# Binding a strand and a charged helix on a bacterial ribonuclease H-like protein

This site asks a binder to handle several kinds of chemistry at once. A strand offers backbone groups for hydrogen bonding, a nearby helix mixes leucines with acidic and basic residues, and any polar group that gets covered needs a partner to replace the water it loses. The target is a 14.7 kDa ribonuclease H-like protein from bacteria (the sequence may be one domain of it), and the binder is a 69-residue minibinder. All structures and outcomes here are computed, so the rankings reflect predicted binding, not measurements.

Target sequence: MTAGAEARGRTAAAAQHPSAGSPALVVKFDGGARGNPGPAAAAAVAFTPNGQRVAERAATLGHATNNVAEYRGLLLGLDLARELGAREVELVCDSELVAKQLRGEYRVKNPRLRPLWEEAHRCLRAFDRWTVRSVPRAENSEPDALLNRALDASREGSSHS

Starting binder: QIHPAPVRNLEEVVKKPENLIFLKAYIVNTRAKALANKGKGSEESKRAFKFYKQSYEDALALLKKILAQ

Co-folded model of the target and the binder:
């Protein structure tokens, strides 16, 4: 019963990490479509716990729904955090649905979202501790700005993206 | 299609020595991902190779710049 529940809500659980040098990151992520579905993009920004921006990543997704794009932002953020060597991650988004689905408070019945949810949980098992919370859109502006820049750039370079 | 951001943000972060671990991990992990995709032949692997090779080279250049100061 301990699988998949590691370090959720337990701040002391990761205190037993073998290497004190493994860092914690805060990852804000976002995804959105212009239309639902429509041209979509995703982005993630990684910060140190004291708020320094470490790195960022964005992608265009072709056509997708808002919720699919949000999950793609989550997956971008998890990849980025692992590539930066984080052992602990605090995930931040502006989607209450995604946050509650990740925490197991909502079931994922949608067949387009369930594979993404499953992949996210597979990635999360690599961290010693993780949390997720939703915030108002205004508090998630960094990835929102990035995804919109990616969408704007793709329209200028490709009229169909 | 995923594009890495430049590692300029890391330049400011690694002014604090405790944060250099992020840059070092990024170098190691992007190199490994580039090698895992090298010579695979699929269009997806070719894109991943180009992506992670560039990421690795940019991060390594930043580390060399820091060590030369």
């Amino acid at each position: 019963m301990t699988a998949g529940a590691e370090a959720r809500g337990r701040t002391a659980a990761a205190a037993q990490h073998p290497s004190a040098g493994s860092p914690a990151l805060v990852v804000k992520f976002d995804g959105g479509a212009r239309g639902n579905p429509g041209p979509a993009a995703a982005a993630a920004v990684a910060f140190t716990p004291n708020g320094q921006r470490v790195a960022e990543r964005a992608a265009t997704l072709g056509h997708a729904t808002n919720n699919v794009a949000e999950y793609r932002g989550l997956l971008l953020g998890l990849d980025l955090a692992r590539e930066l060597g984080a052992r602990e991650v605090e995930l931040v988004c502006d989607s209450e649905l995604v946050a509650k689905q990740l925490r197991g408070e909502y079931r994922v019945k949608n067949p387009r979202l369930r594979p993404l949810w499953e992949e996210a949980h597979r990635c999360l098992r690599a961290f010693d501790r993780w949390t997720v919370r939703s915030v108002p859109r205004a508090e998630n502006s960094e990835p929102d700005a990035l995804l919109n820049r990616a969408l704007d750039a793709s329209r200028e370079g490709s009229s169909h993206s | 299609q995923i594009h890495p951001a430049p590692v300029r943000n890391l330049e400011e972060v690694v002014k604090k020595p405790e944060n250099l671990i992020f840059l070092k991990a990024y170098i190691v992990n992007t190199r490994a991902k580039a090698l895992a995709n090298k010579g695979k032949g699929s269009e997806e692997s070719k894109r991943a190779f180009k992506f992670y090779k560039q990421s690795y080279e940019d991060a390594l250049a930043l580390l060399k710049k820091i060590l030369a100061q």

In the starting model, the binder's N-terminal loop runs along the target strand from V54 to T60. Helix 2 of the binder lies against target E83 and L84, and helix 3 reaches target R57 and E83. Each step makes one or more replacements in the reference, meaning the best design so far, and is compared with it. Residues belong to the binder unless marked as the target's.

## Step 1: P4K

P4K ranks better than the starting design and becomes the reference. The proline, in the N-terminal loop, has no lasting contact with the target, and lysine only grazes target E56 and R57. Such light contacts explain little, though removing proline's ring may free the backbone to follow the target strand.

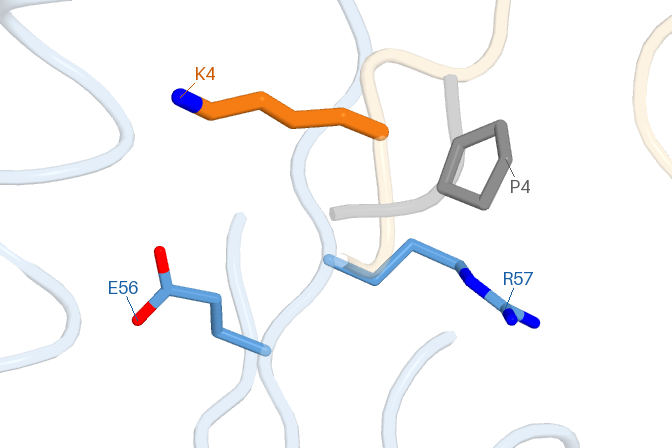
P4K beside target E56 and R57, with the old side chain in gray, the new one in orange and target residues in blue. Here and below, any dashes link polar atoms that lie close in one sampled model; the description keeps to bonds found in a majority of the models.

## Step 2: F51E

F51E ranks far worse and is discarded. From helix 3, phenylalanine rests against target R57. Glutamate could in principle pair with that arginine, but it finds no steady partner, and N9, L10 and Y52 each lose a contact too. A charge seems a poor substitute for the ring in this arrangement.

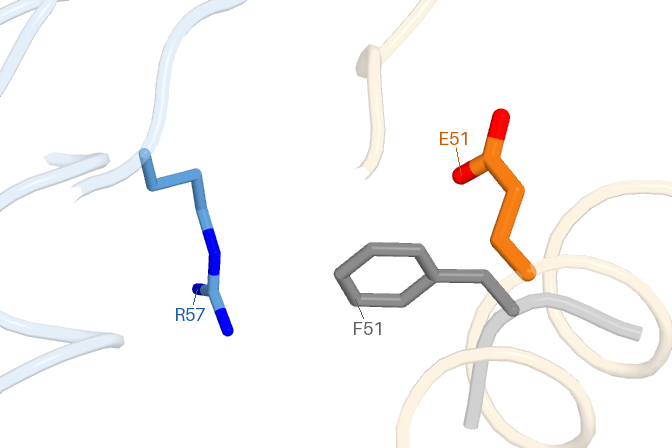
F51E shown with target R57.

## Step 3: N9E and F22M

Together, N9E and F22M are far inferior by the score, so the reference stands. Loop residue N9 lies against target R53, V54 and A55, while glutamate holds none of them. On helix 2, F22 covers target L25 and L84, but methionine meets target V54 instead, and the binder sits differently. Losing the ring from the two leucines is a plausible cost, although the two effects cannot be separated.

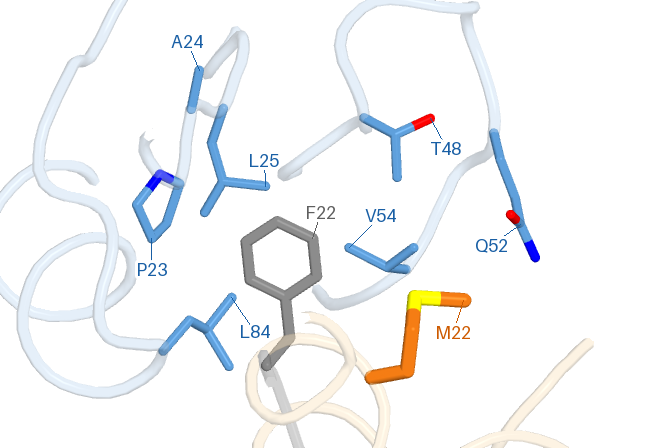
F22M among target residues including L25, V54 and L84.

## Step 4: Y52K

With Y52K, the design ranks far worse and is set aside. This helix 3 tyrosine leans on target E83 and hydrogen-bonds to it. Lysine keeps no contact, and the binder adopts another pose. Offering the opposite charge does not guarantee a salt bridge, and the ring's shape may matter more here.

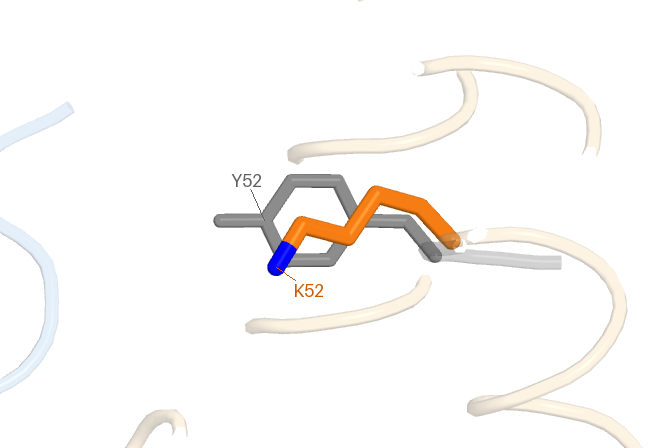
Y52K, with the old binder superimposed on the new pose.

## Step 5: A5L and L10N

The pair A5L and L10N ranks better, and both join P4K in the reference. A5 only brushes target E56 and R57, whereas leucine packs against target A58 and A150 and makes a backbone hydrogen bond with that A58. N10 keeps the backbone bond that L10 makes to target V54, rests against that valine and adds a hydrogen bond to the backbone of target R53.

The pose shifts as the loop slides along the strand. H3 trades its backbone bond with target A58 for one with target T60, displacing Q1, and I2 moves from target R57 to target L61 and R72. This new register may underlie the gain, but neither replacement can be credited alone.

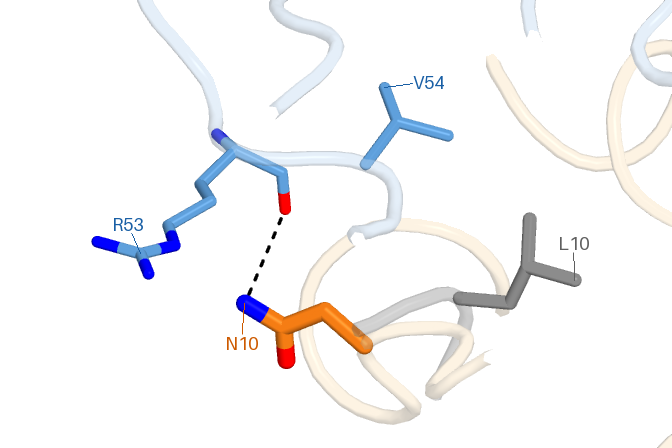
L10N with target R53 and V54, the old binder overlaid on the new pose.

## Step 6: N29M

N29M is far inferior by the score and is not kept. From helix 2, asparagine hydrogen-bonds to the backbone of target R82 and E83, near the end of the target helix. A methionine side chain cannot reproduce those bonds, and it ends up against target A55 and E56 in a different pose. The short amide probably helps fix where helix 2 lands.

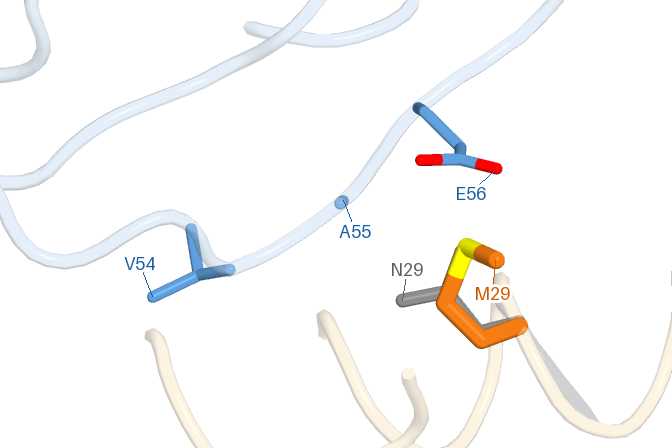
N29M with target V54, A55 and E56, the old binder overlaid on the new pose.

## Step 7: Y26R and Y52F

Combining Y26R with Y52F ranks far worse, leaving the reference as it is. Y26, on helix 2, lies across target E83 and L84 and shares a backbone hydrogen bond with the former, while Y52 now only skims that glutamate. Neither new residue holds a contact in the altered pose. Y26 has more to lose, making its replacement the likelier cause, though this step cannot prove it.

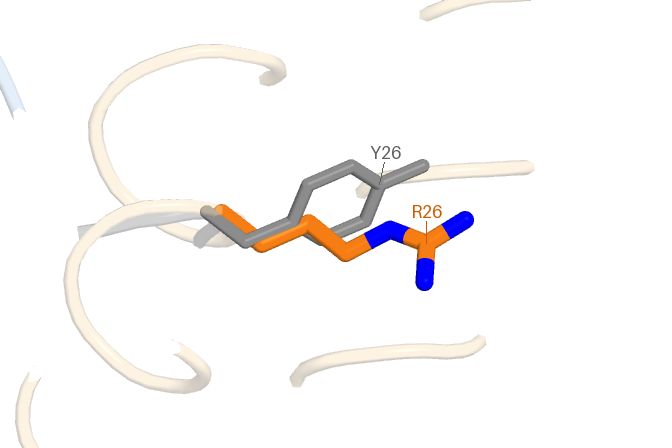
Y26R, with the old binder superimposed on the new pose.

## Step 8: F22Y

F22Y ranks far worse, and phenylalanine stays. F22 sits on a nonpolar patch formed by target L25, V54 and L84. Tyrosine instead lies against target T48, Q52 and V54 and hydrogen-bonds to the glutamine, with the binder repositioned. The extra hydroxyl probably fits poorly among the leucines. As with methionine earlier, leaving them accompanies a large drop.

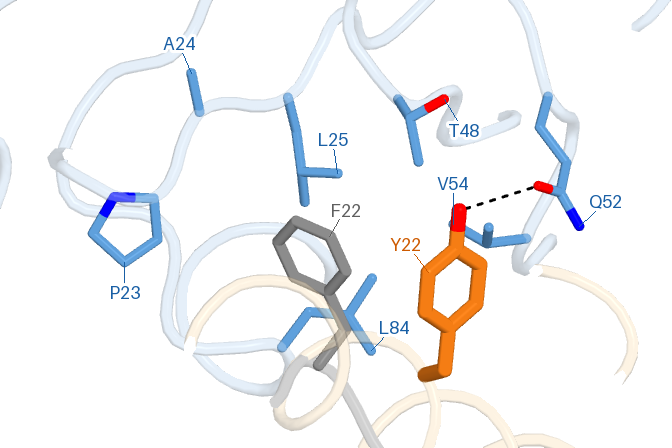
F22Y with surrounding target residues, including L25, T48, Q52, V54 and L84.

## Step 9: N9R

N9R leaves the ranking essentially unchanged and is not carried forward. In this reference, N9 makes only glancing contact with target V54, A55 and L84, and arginine likewise skims the first two. Elsewhere, Y26 gains a hydrogen bond to target R57, V7 loses its packing there, and R8 approaches the like charge of target R149. These changes may offset one another.

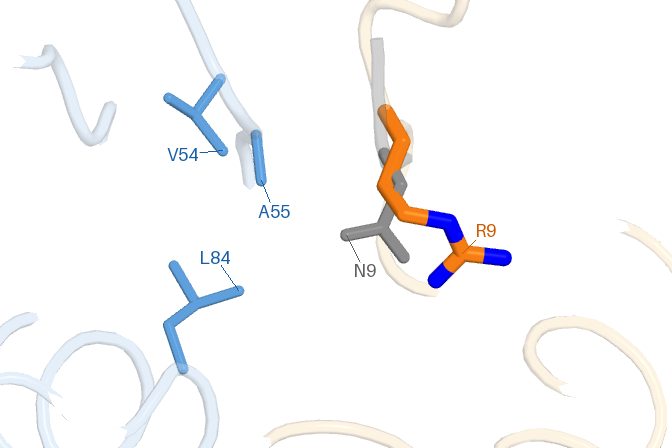
N9R near target V54, A55 and L84.

## Step 10: V7E and Y52F

The design carrying V7E and Y52F is far inferior by the score and is dropped. Loop residue V7 nestles against target R57 and L80, between strand and helix. Glutamate holds no contact, position 52 loses its faint touch on target E83, and the pose changes. Burying a carboxylate beside leucine is probably costly even with arginine nearby, but V7E is not tested alone.

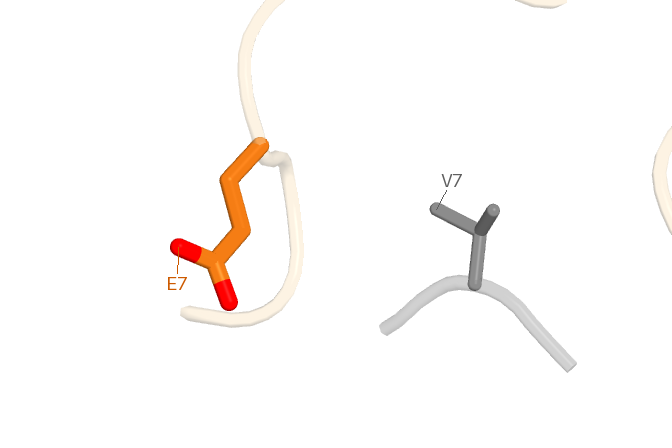
V7E, with the old binder superimposed on the new pose.

## Step 11: Y26W and N29E

Y26W with N29E ranks far worse, and neither is kept. The original residues grip the end of the target helix from R82 to L84. The variant cannot be placed reliably, so it has no new contacts to interpret. Tryptophan may be too bulky, and glutamate lacks asparagine's hydrogen-bond donor, but both explanations are conjecture.

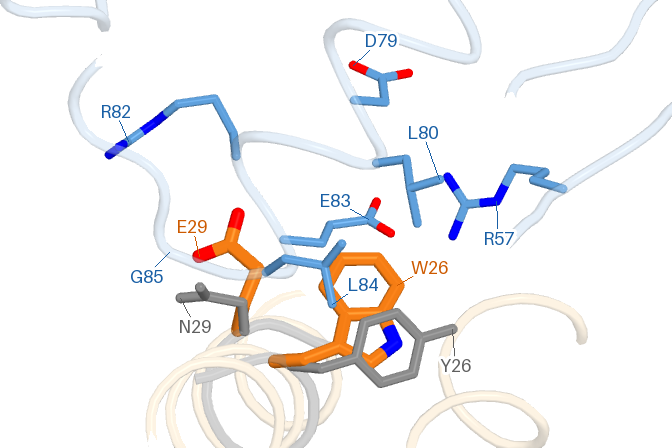
Y26W and N29E overlaid on the earlier design's pose, with target residues including R82, E83 and L84.

## Step 12: N9F

N9F is superior by the score and enters the reference. Where asparagine merely brushes the surface, phenylalanine packs against target A55 and L84, linking strand and helix. Neighboring R8 also gains a salt bridge with target E56. The ring probably covers nonpolar surface that asparagine, arginine and glutamate suit less well.

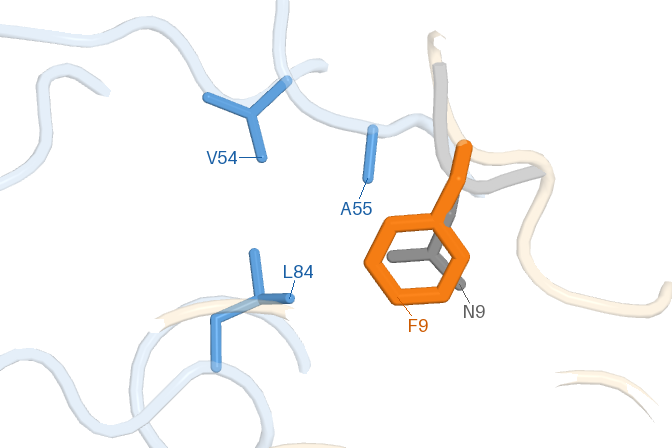
N9F near target V54, A55 and L84.

## Step 13: H3Y and K33R

H3Y plus K33R ranks about level with the reference, which is retained. Tyrosine preserves the loop's backbone bond to target T60. On helix 2, arginine keeps lysine's packing and salt bridge with target E83 and adds a bridge to target D79, while Q1 gains a backbone bond with target G62. The extra contacts bring no evident gain, perhaps because water competes well for these groups.

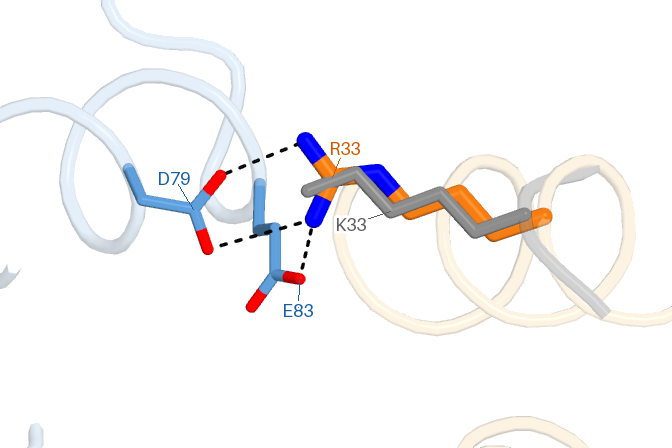
K33R with target D79 and E83.

## Step 14: K4M

K4M makes no real difference to the ranking, so lysine remains. By now K4 lies against target L76 and forms a salt bridge with target D79, but also sits near the positive target R57. Methionine gives up both attraction and repulsion and packs against target R57 and L76. This suggests that the gain from P4K owes more to losing proline or adding length than to charge.

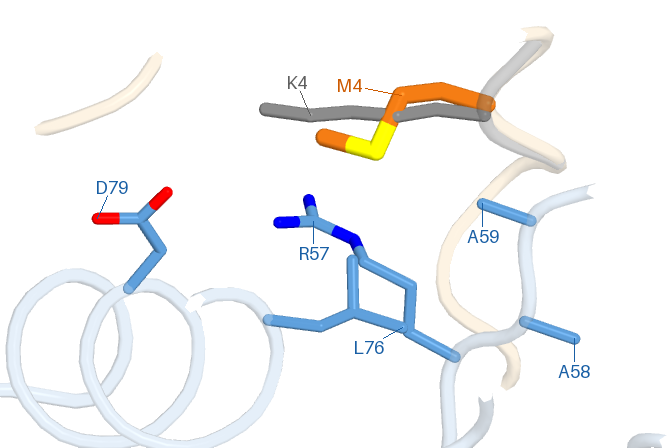
K4M with target residues including R57, L76 and D79.

## Step 15: H3L

H3L ranks about the same and is not adopted. Leucine makes the same backbone hydrogen bond with target T60 as histidine and tyrosine do. With such different side chains tolerated, this loop position appears to contribute mainly through its backbone.

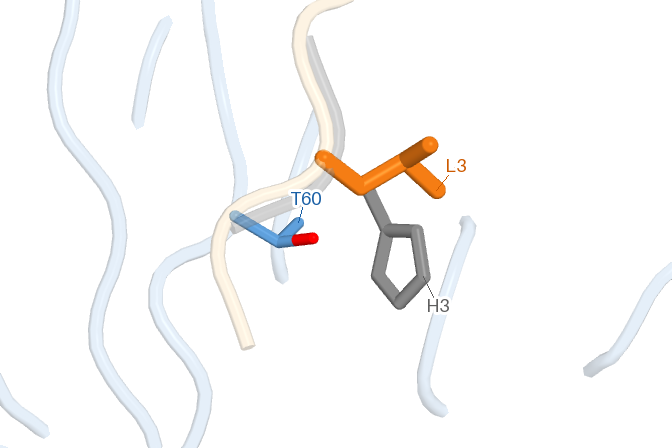
H3L beside target T60.

## Step 16: N10Y and V14I

N10Y and V14I together rank far worse, and both are discarded. N10 ties the loop to the backbone of target R53 and V54, while V14, on helix 1, only grazes that valine. Neither replacement keeps a steady contact, and the binder docks differently. A large ring may not fit where asparagine and leucine do, although the isoleucine could share the blame.

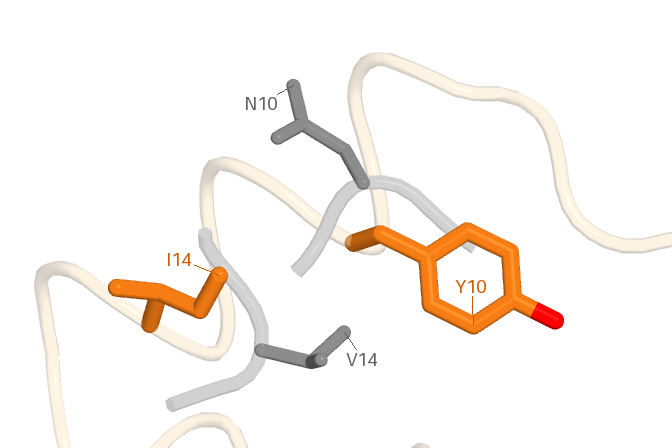
N10Y and V14I, with the old binder superimposed on the new pose.

## Step 17: N19H

By the score, N19H is on a par with the reference, so asparagine stays. This helix 2 residue lightly touches target T48 and Q52, and histidine settles more fully against the threonine. Closer contact with this target loop seems to add little.

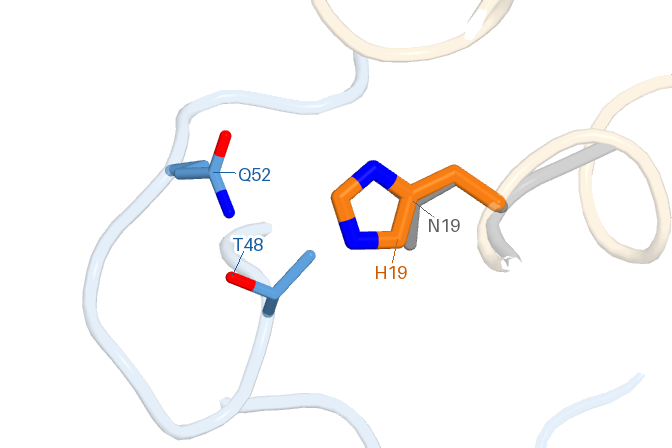
N19H with target T48 and Q52.

## Step 18: L5D and Y52F

With L5D and Y52F, the ranking hardly moves and the reference is unchanged. Aspartate retains leucine's backbone bond and packing with target A58, so position 5 apparently need not be hydrophobic. Phenylalanine skims target E83 just as tyrosine does. Its tolerance here points toward Y26R and V7E as the causes of the earlier paired losses, although the backgrounds differ.

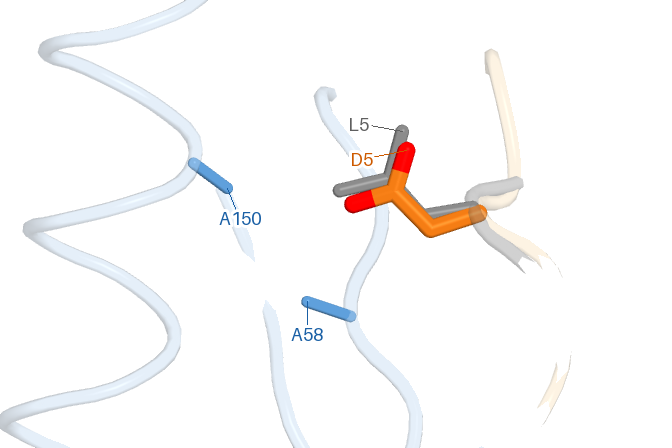
L5D with target A58 and A150.

## Step 19: I2V and F51N

I2V combined with F51N ranks about equal, and neither is carried forward. Valine meets target L61 and R72 as isoleucine does, while N51 loses the ring's faint contact with target R57. K4 and L5 pick up contacts with that arginine, and K33 stops packing against target E83. The contrast with F51E may reflect glutamate's charge, or a smaller role for F51 since the pose shifted.

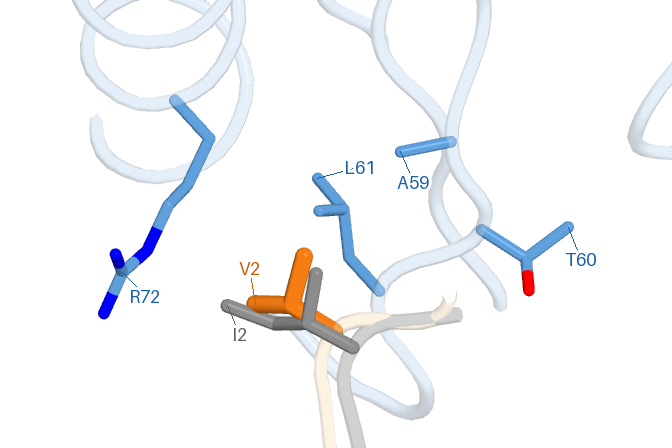
I2V with target A59, T60, L61 and R72.

## The resulting design: P4K, A5L, N9F and L10N

The best design is the reference established in step 12. It ranks far better than the start, and its interface is predicted with confidence.

Final binder: QIHKLPVRFNEEVVKKPENLIFLKAYIVNTRAKALANKGKGSEESKRAFKFYKQSYEDALALLKKILAQ

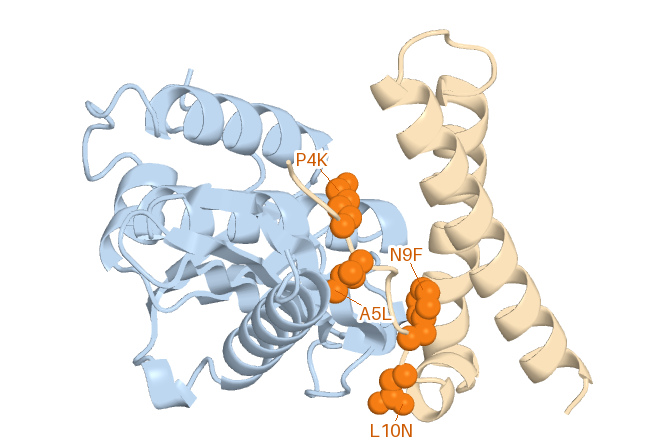
The whole final complex, with the target in pale blue, the binder in pale orange and side chains that differ from the start as orange spheres.

## What this target wants from a binder

The predictions favor a loop that pairs with the target strand, with backbone bonds from binder positions 3, 5, 8 and 10 to target T60, A58, E56 and V54, respectively. Positions 3 and 5 accept varied side chains, and position 4 does about equally well with lysine or methionine. Asparagine suits position 10, where it also bonds to the backbone of target R53.

Between strand and helix, the models favor nonpolar packing: valine at 7 against target L80, and phenylalanines at 9 and 22 around target L84. Tyrosine at 26 and asparagine at 29 hold the end of the target helix, with lysine or arginine at 33 pairing with target E83.

The predictions argue against a hydroxyl on F22, methionine at 29 and, at least in the early pose, glutamate at 51 or lysine at 52. Paired replacements also cast doubt on charges at 7 and 26 and a bulky ring at 10. Extra salt bridges and peripheral contacts offer little predicted benefit, so the priority is to preserve the strand pairing and cover the nonpolar patch around target L84.